# Substitutions in a nanobody directed at an ASCH domain protein

A phenylalanine projects from a helix of the target, an ASCH domain-containing protein from Marinifilaceae, and the nanobody (VHH) studied here gathers hydrophobic side chains around it. All structures and effects described below are predicted by models, and none has been checked by experiment.

Target sequence: MSQIHFHSDFYEAIKNGNKIQTARVDEPAPQLGKGEAIFDDKPSIEIQITKVIHKRFEELTIEEIKKDGFDSKEELWSVLLGFYPDLKQTDHLMLIEFSTIKTD

Starting nanobody: QVQLQESGGGLVQPGGSLRLSCAASGFISDNTLLSWVRQAPGEGREWVSSIAVDNGNTYYADSVKGRFTIARDNVKNTLYLLMDSLKSDDTAVYYCARYVLESGDIPRSWGQGTQVTVSS

Predicted complex (target, then binder):
């Protein structure tokens, strides 16, 4: 069962099903199927990992970029380059799509 | 949680200079990127400049390179944008933004914005 770490700021959005995608750099791909969203200071949330896509940064669409919480491709690029100074526009990002498994 | 508050905006003539400040309250980790982003009326947000907290590396949009300087005072926990040779198309609300890389995730937070108007 795959575990995906998230910043606790995303806890409510994931719990409510409003956040359904995350973009990652240089991480191993999770397995599709049942998994957990884990947080430093919140309970874990059961999720279904529905899709894992590897795309070059230059191929990202504005829709994919906005799904990850950024306003533009230039914004995302500046942030990625700030954290990963050796990154190139031809390098791949991993997009993980998931849905929250709601419990009663 | 970190709060961001901008100041230092105003009205200046073309060719003028201005210094923006962003006071950050709360802890700023090494895994933080601090940025200036601006929004002109009727337009989307445009990234201006960033500084990486860990190593101090600075980054600039081509539109401001050579005219703007980003700097940080670690003791005061304050981000600055020194703007020189201002042009009318620099007119915008300027926002301070904070990005944190945490376990591969990048949450973002914003300040309130400060208006910069470049007009004769």
């Amino acid at each position: 069962m795959s575990q995906i770490h998230f910043h606790s700021d995303f806890y409510e959005a994931i719990k409510n099903g409003n956040k359904i995608q995350t973009a990652r750099v240089d991480e191993p791909a999770p397995q599709l199927g049942k998994g957990e969203a884990i947080f430093d200071d919140k309970p874990s949330i059961e999720i279904q990992i529905t899709k894992v896509i590897h795309k070059r940064f230059e191929e990202l669409t504005i829709e994919e970029i906005k799904k990850d919480g950024f306003d533009s491709k230039e914004e995302l690029w500046s942030v990625l380059l700030g954290f990963y100074p050796d990154l190139k526009q031809t390098d791949h990002l991993m997009l993980i799509e998931f849905s929250t498994i709601k419990t009663d | 949680q970190v709060q961001l508050q901008e100041s230092g905006g105003g009205l200046v003539q073309p060719g003028g200079s201005l210094r923006l400040s962003c006071a950050a309250s709360g802890f700023i980790s090494d895994n933080t990127l601090l940025s200036w982003v601006r929004q002109a009326p009727g337009e989307g947000r445009e990234w201006v400049s960033s500084i990486a907290v860990d190593n101090g590396n600075t980054y600039y949009a081509d539109s401001v390179k050579g005219r703007f300087t980003i700097a940080r005072d670690n003791v005061k926990n304050t981000l600055y944008l020194l703007m020189d040779s201002l042009k009318s198309d620099d007119t915008a609300v300027y926002y301070c933004a904070r990005y944190v890389l945490e376990s591969g995730d990048i949450p973002r937070s914003w300040g309130q914005g400060t208006q910069v108007t470049v007009s004769s």

Numbering is sequential along each chain and follows no antibody scheme. The phenylalanine is target Phe83, which forms a hydrophobic patch with Phe70 and Val79. The binder's CDR3 covers this patch and reaches both an acidic pair, target Asp71 and Glu75, and the target's N-terminal segment from His5 to Phe10. Each step makes substitutions in the parent sequence, the best binder so far, and is judged against it.

## 1. Isoleucine 106 to tryptophan

Binder Ile106, in CDR3, rests against target Phe70, Val79 and Phe83. With tryptophan here, predicted affinity falls, and isoleucine stays. The complex cannot be modelled reliably, but the indole ring may be too large for the space.

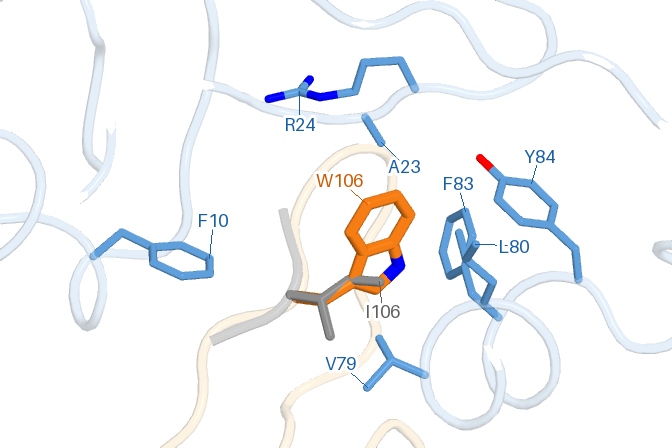
Isoleucine 106 to tryptophan, with the old side chain gray, the new one orange and target residues, including Val79, Leu80 and Phe83, blue. In every panel, a dashed line is a polar contact in that particular model; only those that persist from model to model count as bonds in the text.

## 2. Tyrosine 59 to phenylalanine

In CDR2, Tyr59 lies against target Leu81 and Gly82. The substitution is predicted to be roughly neutral and is not adopted. Phenylalanine touches the same residues, suggesting that the hydroxyl adds little.

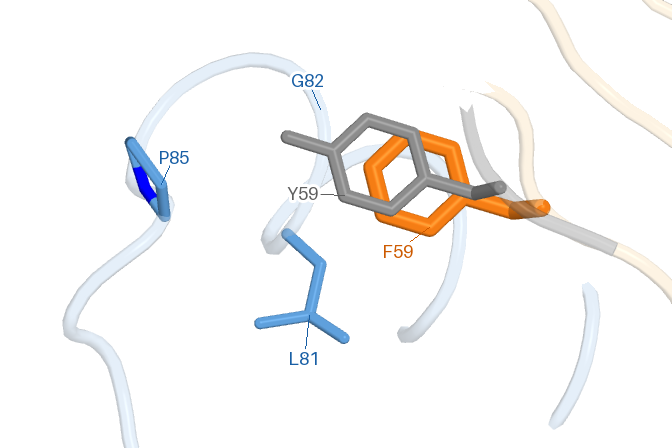
Tyrosine 59 to phenylalanine, beside target Leu81, Gly82 and Pro85.

## 3. Aspartate 54 to alanine and serine 103 to asparagine

Asp54 in CDR2 has no stable contact with the target, while Ser103 in CDR3 touches target His5 and hydrogen-bonds through its backbone to target Arg24. Predicted binding is improved, and both substitutions enter the parent sequence.

Ala54 also finds no steady partner. Asn103 keeps the serine's contacts and adds a hydrogen bond to His5. The longer reach of the amide is a plausible explanation, although this step cannot separate the two changes.

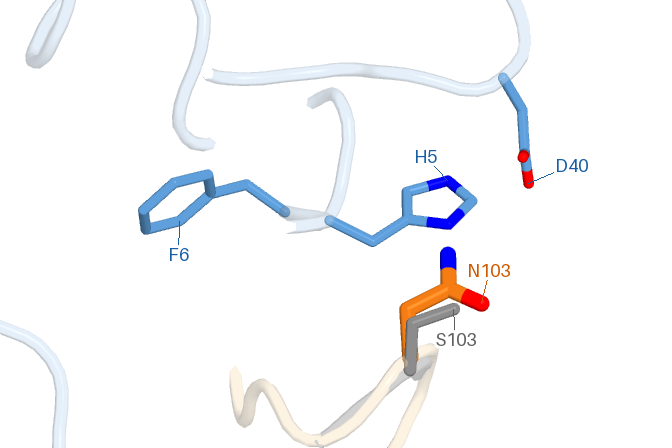
Serine 103 to asparagine, with target His5, Phe6 and Asp40.

## 4. Tyrosine 99 to phenylalanine and leucine 101 to phenylalanine

In CDR3, Tyr99 contacts target Phe70, Val79 and Phe83 and hydrogen-bonds to Glu75, while Leu101 meets target Phe83 and Tyr84. Together the substitutions are expected to reduce affinity sharply, and neither is kept. No dependable structure emerges. Losing the hydroxyl that can bond to Glu75, crowding from a ring at 101, or both could be responsible.

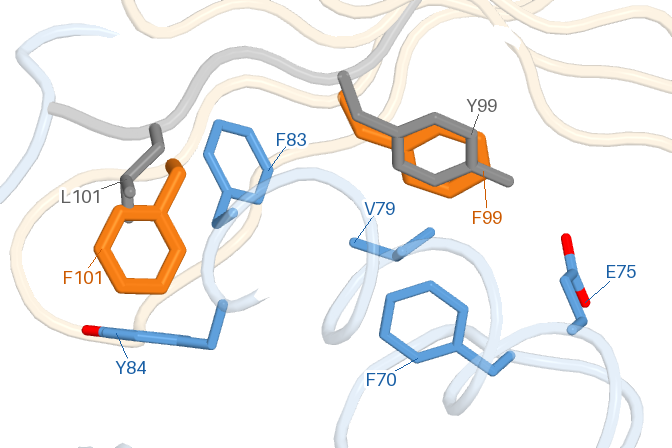
Tyrosine 99 and leucine 101 each changed to phenylalanine, near target Phe70, Glu75, Phe83 and Tyr84.

## 5. Leucine 101 to alanine and arginine 108 to asparagine

Binder Leu101 leans on target Phe83 and Tyr84. Arg108, also in CDR3, forms salt bridges with target Asp71 and Glu75 and a hydrogen bond to the Gly69 backbone. This pair is predicted to be strongly deleterious and is dropped. The binder's placement becomes uncertain, perhaps because hydrophobic bulk and a complementary charge disappear together.

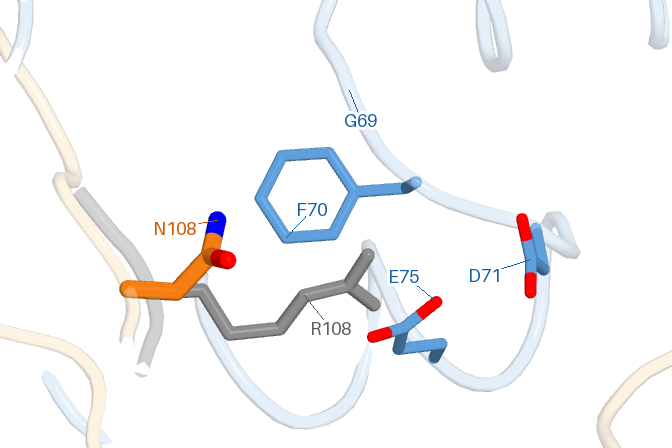
Arginine 108 to asparagine, near target Gly69, Asp71 and Glu75.

## 6. Arginine 108 to threonine

Here binder Arg108, the partner of target Gly69, Asp71 and Glu75, changes alone. Predicted affinity falls, so arginine remains. Threonine makes no lasting contact, and binder Tyr99 loses its packing against Glu75. A new backbone hydrogen bond from framework Arg45 to Asp71 apparently cannot replace a long, positive side chain between two carboxylates.

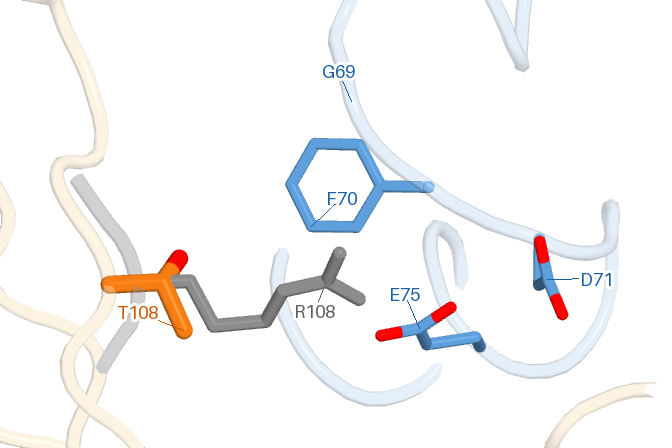
Arginine 108 to threonine, with target Gly69, Phe70, Asp71 and Glu75.

## 7. Asparagine 103 to serine and aspartate 105 to valine

Binder Asn103 bonds to target His5 and Arg24. Its CDR3 neighbour Asp105 sits against target Phe6 and Phe10, hydrogen-bonds to the His7 backbone and forms a salt bridge with Arg24. Predicted binding is greatly reduced, and the parent sequence stands.

Ser103 holds His5 but loses the backbone bond to Arg24. Val105 touches Phe6, His7 and Phe10, yet its side chain cannot form hydrogen bonds. The lost polar contacts probably matter, though the share of each substitution is unclear.

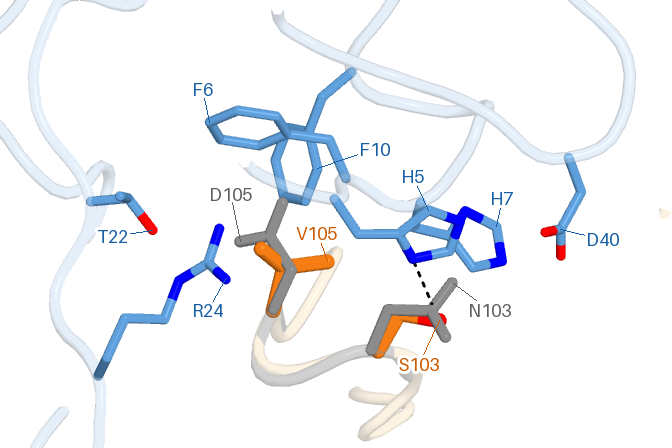
Aspartate 105 to valine and asparagine 103 to serine, among target His5, Phe6, His7, Phe10 and Arg24.

## 8. Proline 107 to serine

Pro107 in CDR3 lies along target His7, Asp9 and Phe10. Serine is expected to enhance affinity and is carried forward. It preserves those contacts and adds a hydrogen bond to Asp9, which proline cannot donate. That bond probably contributes, as may a new one between binder Asn103 and target Asp40, even though binder Leu101 slips off target Tyr84.

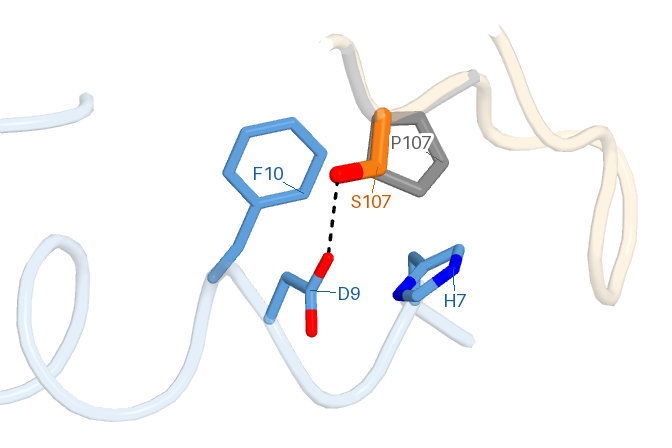
Proline 107 to serine, beside target His7, Asp9 and Phe10.

## 9. Asparagine 103 to glycine and serine 107 to leucine

The side chain of binder Asn103 bonds to target His5 and Asp40, and that of Ser107 to target Asp9. The combination is expected to hurt binding and is discarded.

Gly103 retains only the backbone bond to target Arg24, while Leu107 covers the same surface as serine without bonding to Asp9. Binder Glu102 and Asp105 also lose hydrogen bonds to target His7. Packing alone seems a poor replacement for this polar network.

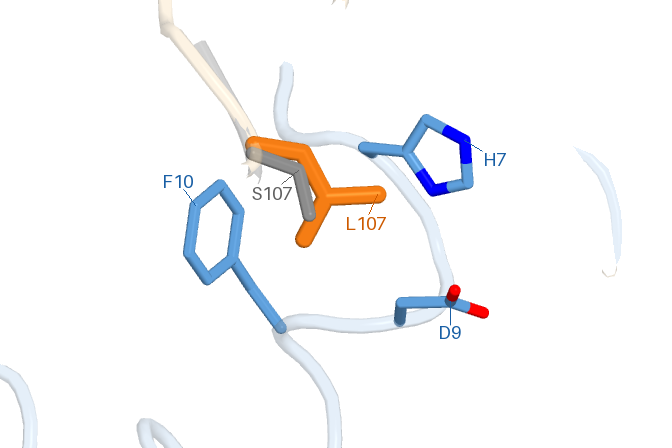
Serine 107 to leucine, against target His7, Asp9 and Phe10.

## 10. Aspartate 105 to threonine

Binder Asp105 touches target Phe6, His7 and Phe10, bonds to the His7 backbone and pairs with Arg24. Predicted affinity rises with threonine, which joins the parent sequence.

Thr105 gives up the salt bridge but keeps the backbone bond and both phenylalanine contacts. A neutral residue with a methyl and a hydroxyl may suit these aromatic surroundings better than a carboxylate, which is costly to remove from water. Binder Asn103 also gains packing and a bond to the backbone at Phe6, and Leu101 returns to target Tyr84.

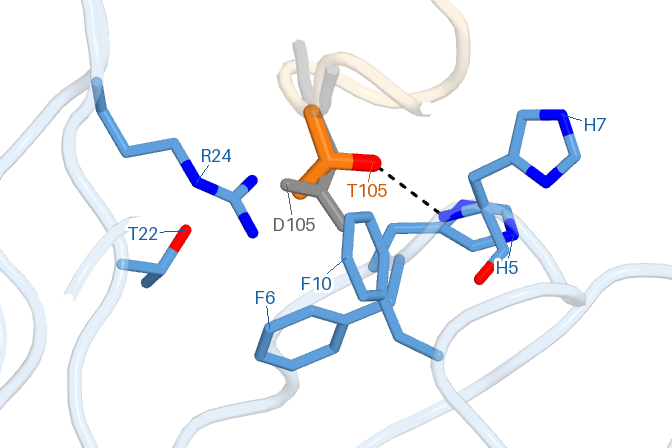
Aspartate 105 to threonine, with target Phe6, His7, Phe10 and Arg24.

## 11. Asparagine 103 to serine

Binder Asn103 now hydrogen-bonds to target His5, Asp40 and the Phe6 backbone. Returning to serine reduces predicted binding, so asparagine is retained. Serine still touches His5 and keeps the backbone bond to target Arg24, but seems too short to bridge the amide's partners. This single change supports a role for asparagine in the gain at step 3.

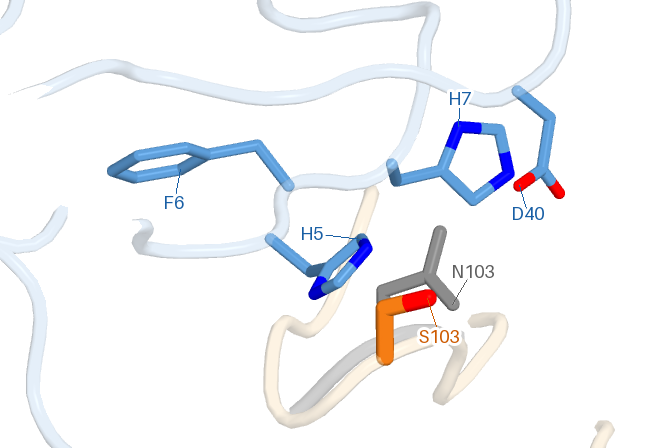
Asparagine 103 to serine, near target His5, Phe6 and Asp40.

## 12. Arginine 108 to tryptophan

Binder Arg108 pairs with target Asp71 and Glu75. Tryptophan is predicted to be deleterious and is not kept. Its ring settles on target Gly69 and Phe70, but the salt bridges vanish and binder Tyr99 loses its hold on Glu75. Taken with step 6, this suggests that the position needs charge more than bulk.

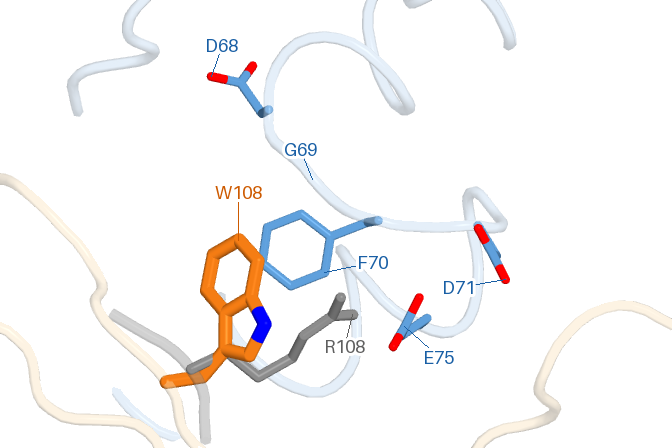
Arginine 108 to tryptophan, beside target Gly69, Phe70, Asp71 and Glu75.

## 13. Serine 50 to threonine

Ser50 in CDR2 only grazes target Ser78. Predicted binding is essentially unchanged, and the parent sequence keeps serine. Threonine does form a hydrogen bond to Ser78, but that bond may be worth little more than the ones to water it would replace.

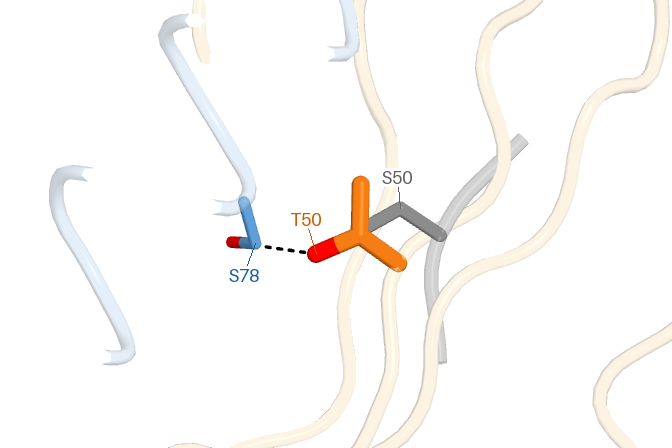
Serine 50 to threonine, next to target Ser78.

## 14. Tyrosine 59 to phenylalanine and glycine 104 to isoleucine

Binder Tyr59 contacts target Leu81 and Gly82, while Gly104 in CDR3 brushes target Ala23, Arg24 and Glu27. Predicted affinity falls steeply, and both substitutions are set aside.

Phe59 keeps only Gly82. Ile104 reaches target Ala23, Arg24, Val25, Phe57, Leu80 and Tyr84, and the contacts of binder Glu102 rearrange. Since Phe59 alone is about neutral in step 2, isoleucine is the likelier cause. Despite its added contacts, it may displace the loop or prevent a backbone shape that glycine allows.

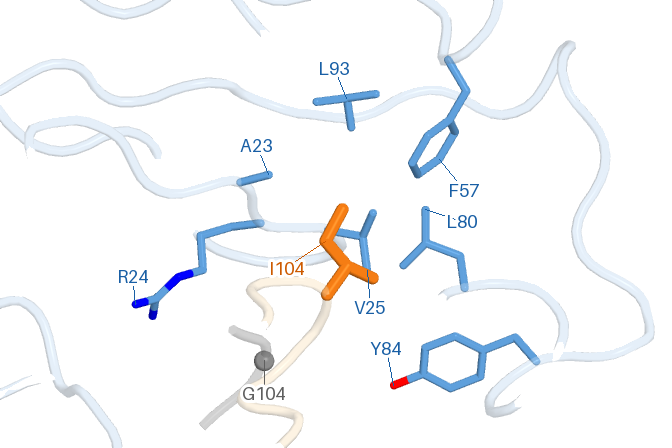
Glycine 104 to isoleucine, with the old binder overlaid on the new pose, among target Ala23, Arg24, Val25, Phe57, Leu80 and Tyr84.

## 15. Asparagine 31 to phenylalanine and asparagine 103 to tyrosine

Asn31 in CDR1 is at the fringe of target Phe83, and binder Asn103 links target His5, Phe6 and Asp40. These substitutions are expected to reduce affinity and are not adopted.

Phe31 remains peripheral. Tyr103 still bonds to Asp40 and, through its backbone, to target Arg24, but loses the hydrogen bonds to His5 and Phe6. That loss is a reasonable explanation, though an effect of Phe31 cannot be excluded.

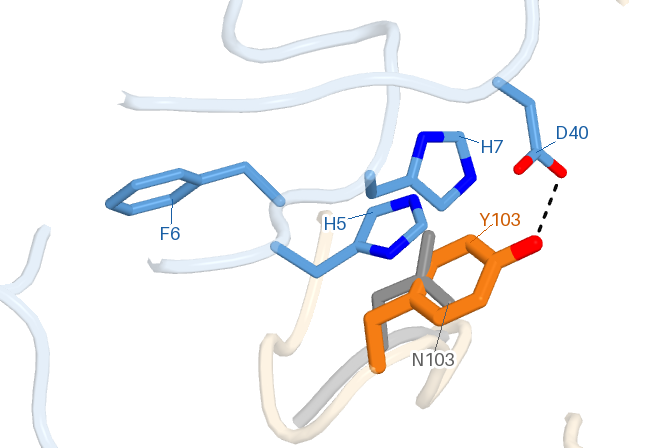
Asparagine 103 to tyrosine, with target His5, Phe6 and Asp40.

## 16. Glutamate 102 to leucine and threonine 105 to histidine

Glu102 in CDR3 touches target His7 and lies near the similarly charged Asp40. Binder Thr105 contacts target Phe6 and Phe10 and bonds to the His7 backbone. The pair is expected to hurt binding badly, leaving the parent sequence as it is.

Leu102 removes the possible repulsion but hardly reaches the target. His105 meets both phenylalanines without the backbone bond, while binder Asn103 lets go of Phe6 and Ser107 loses its bond to target Asp9. Either substitution may be unsettling the whole stretch.

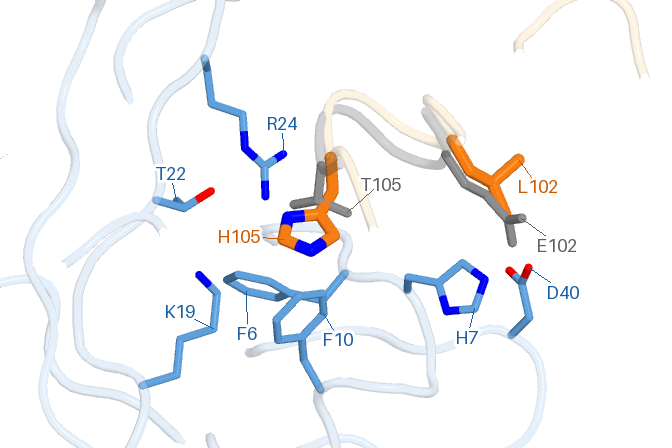
Threonine 105 to histidine and glutamate 102 to leucine, near target Phe6, His7, Phe10 and Asp40.

## 17. Serine 107 to glycine

Binder Ser107 rests on target His7 and Asp9 and hydrogen-bonds to the latter. With glycine, predicted binding is much reduced, so serine stays. Gly107 makes only faint contact, and binder Asn103 loses its links to target Phe6 and Arg24, although the Arg108 backbone picks up Asp9. Besides removing a hydroxyl, glycine probably makes the loop too flexible.

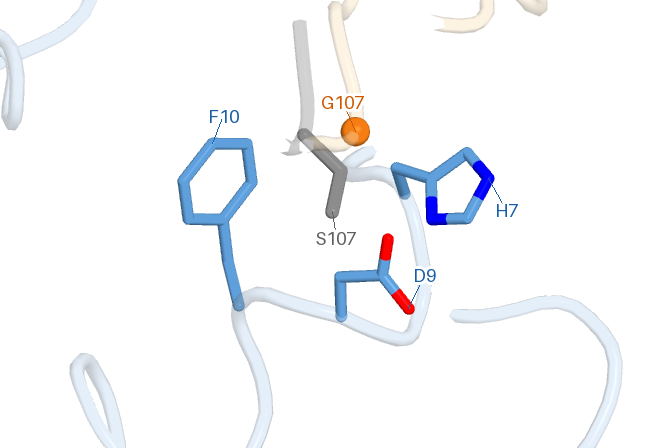
Serine 107 to glycine, beside target His7, Asp9 and Phe10.

## 18. Tyrosine 99 to lysine and arginine 108 to histidine

Binder Tyr99 covers the hydrophobic patch and bonds to target Glu75, while Arg108 bridges the acidic pair. Replacing both is predicted to be highly deleterious, and neither change survives. There is no trustworthy pose to inspect. Lysine lacks the aromatic face and histidine is short and mostly uncharged, so packing and charge pairing could both suffer.

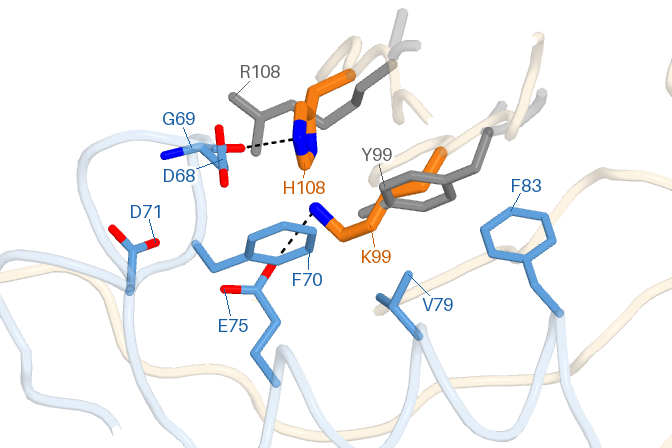
Tyrosine 99 to lysine and arginine 108 to histidine, with target Phe70, Asp71, Glu75, Val79 and Phe83.

## 19. Threonine 105 to asparagine and serine 107 to arginine

Binder Thr105 bonds to the backbone of target His7, and Ser107 to target Asp9. Predicted affinity falls a long way, and the pair is rejected.

Asn105 bonds instead to target Arg24 and the His5 backbone. Arg107 forms a salt bridge with Asp9 and a hydrogen bond to His7. These attractive contacts do not explain the result, although the separation of binder Asn103 from target Phe6, and of Val100 from His7, hints at a poorer fit of the loop.

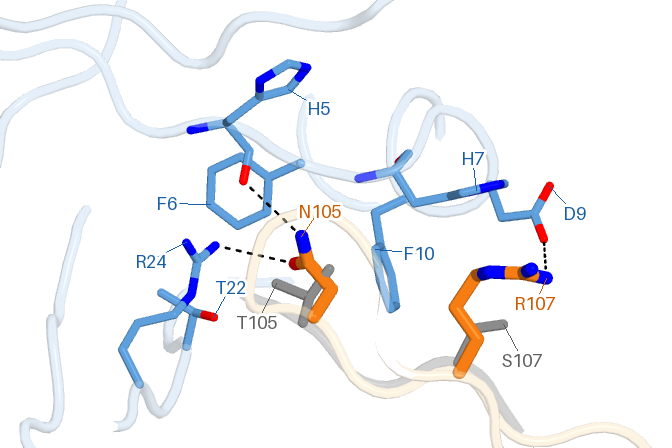
Threonine 105 to asparagine and serine 107 to arginine, among target His5, His7, Asp9 and Arg24.

## The best design and what the target favors

Best nanobody sequence: QVQLQESGGGLVQPGGSLRLSCAASGFISDNTLLSWVRQAPGEGREWVSSIAVANGNTYYADSVKGRFTIARDNVKNTLYLLMDSLKSDDTAVYYCARYVLENGTISRSWGQGTQVTVSS

This design carries aspartate 54 to alanine, serine 103 to asparagine, aspartate 105 to threonine and proline 107 to serine. Its predicted binding is greatly improved over the start, and its interface is modelled with confidence.

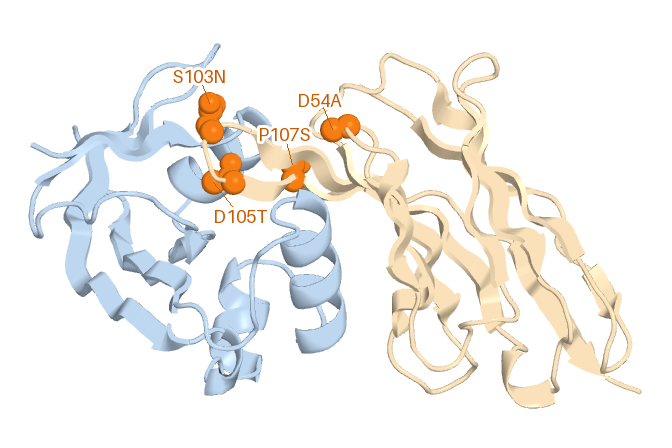
The whole final complex, with the target pale blue, the binder pale orange and side chains that differ from the start as orange spheres.

Around target Phe83, the predictions favor keeping the binder's hydrophobic cover of Tyr99, Leu101 and Ile106, although 99 and 101 are varied only in paired substitutions. Binder Leu33 and Trp47 also contact this helix but are never varied, and either tyrosine or phenylalanine serves at 59. Target Asp71 and Glu75 favor a long, positive side chain at binder 108, with framework Arg45 also pairing with Asp71.

Along the target's N-terminal segment, the predictions favor compact, neutral residues that form hydrogen bonds. Binder Asn103 suits target His5, Phe6 and Asp40, Thr105 suits the His7 backbone and nearby aromatic rings, and Ser107 suits Asp9. Binder position 104 appears best left as glycine.

The predictions argue against extra bulk at 104 or 106, glycine at 107 and loss of the charge at 108. Combinations that put large side chains at 103, 105 or 107 also fare poorly. A new contact seems to help most when the hydrogen bonds around it remain largely intact.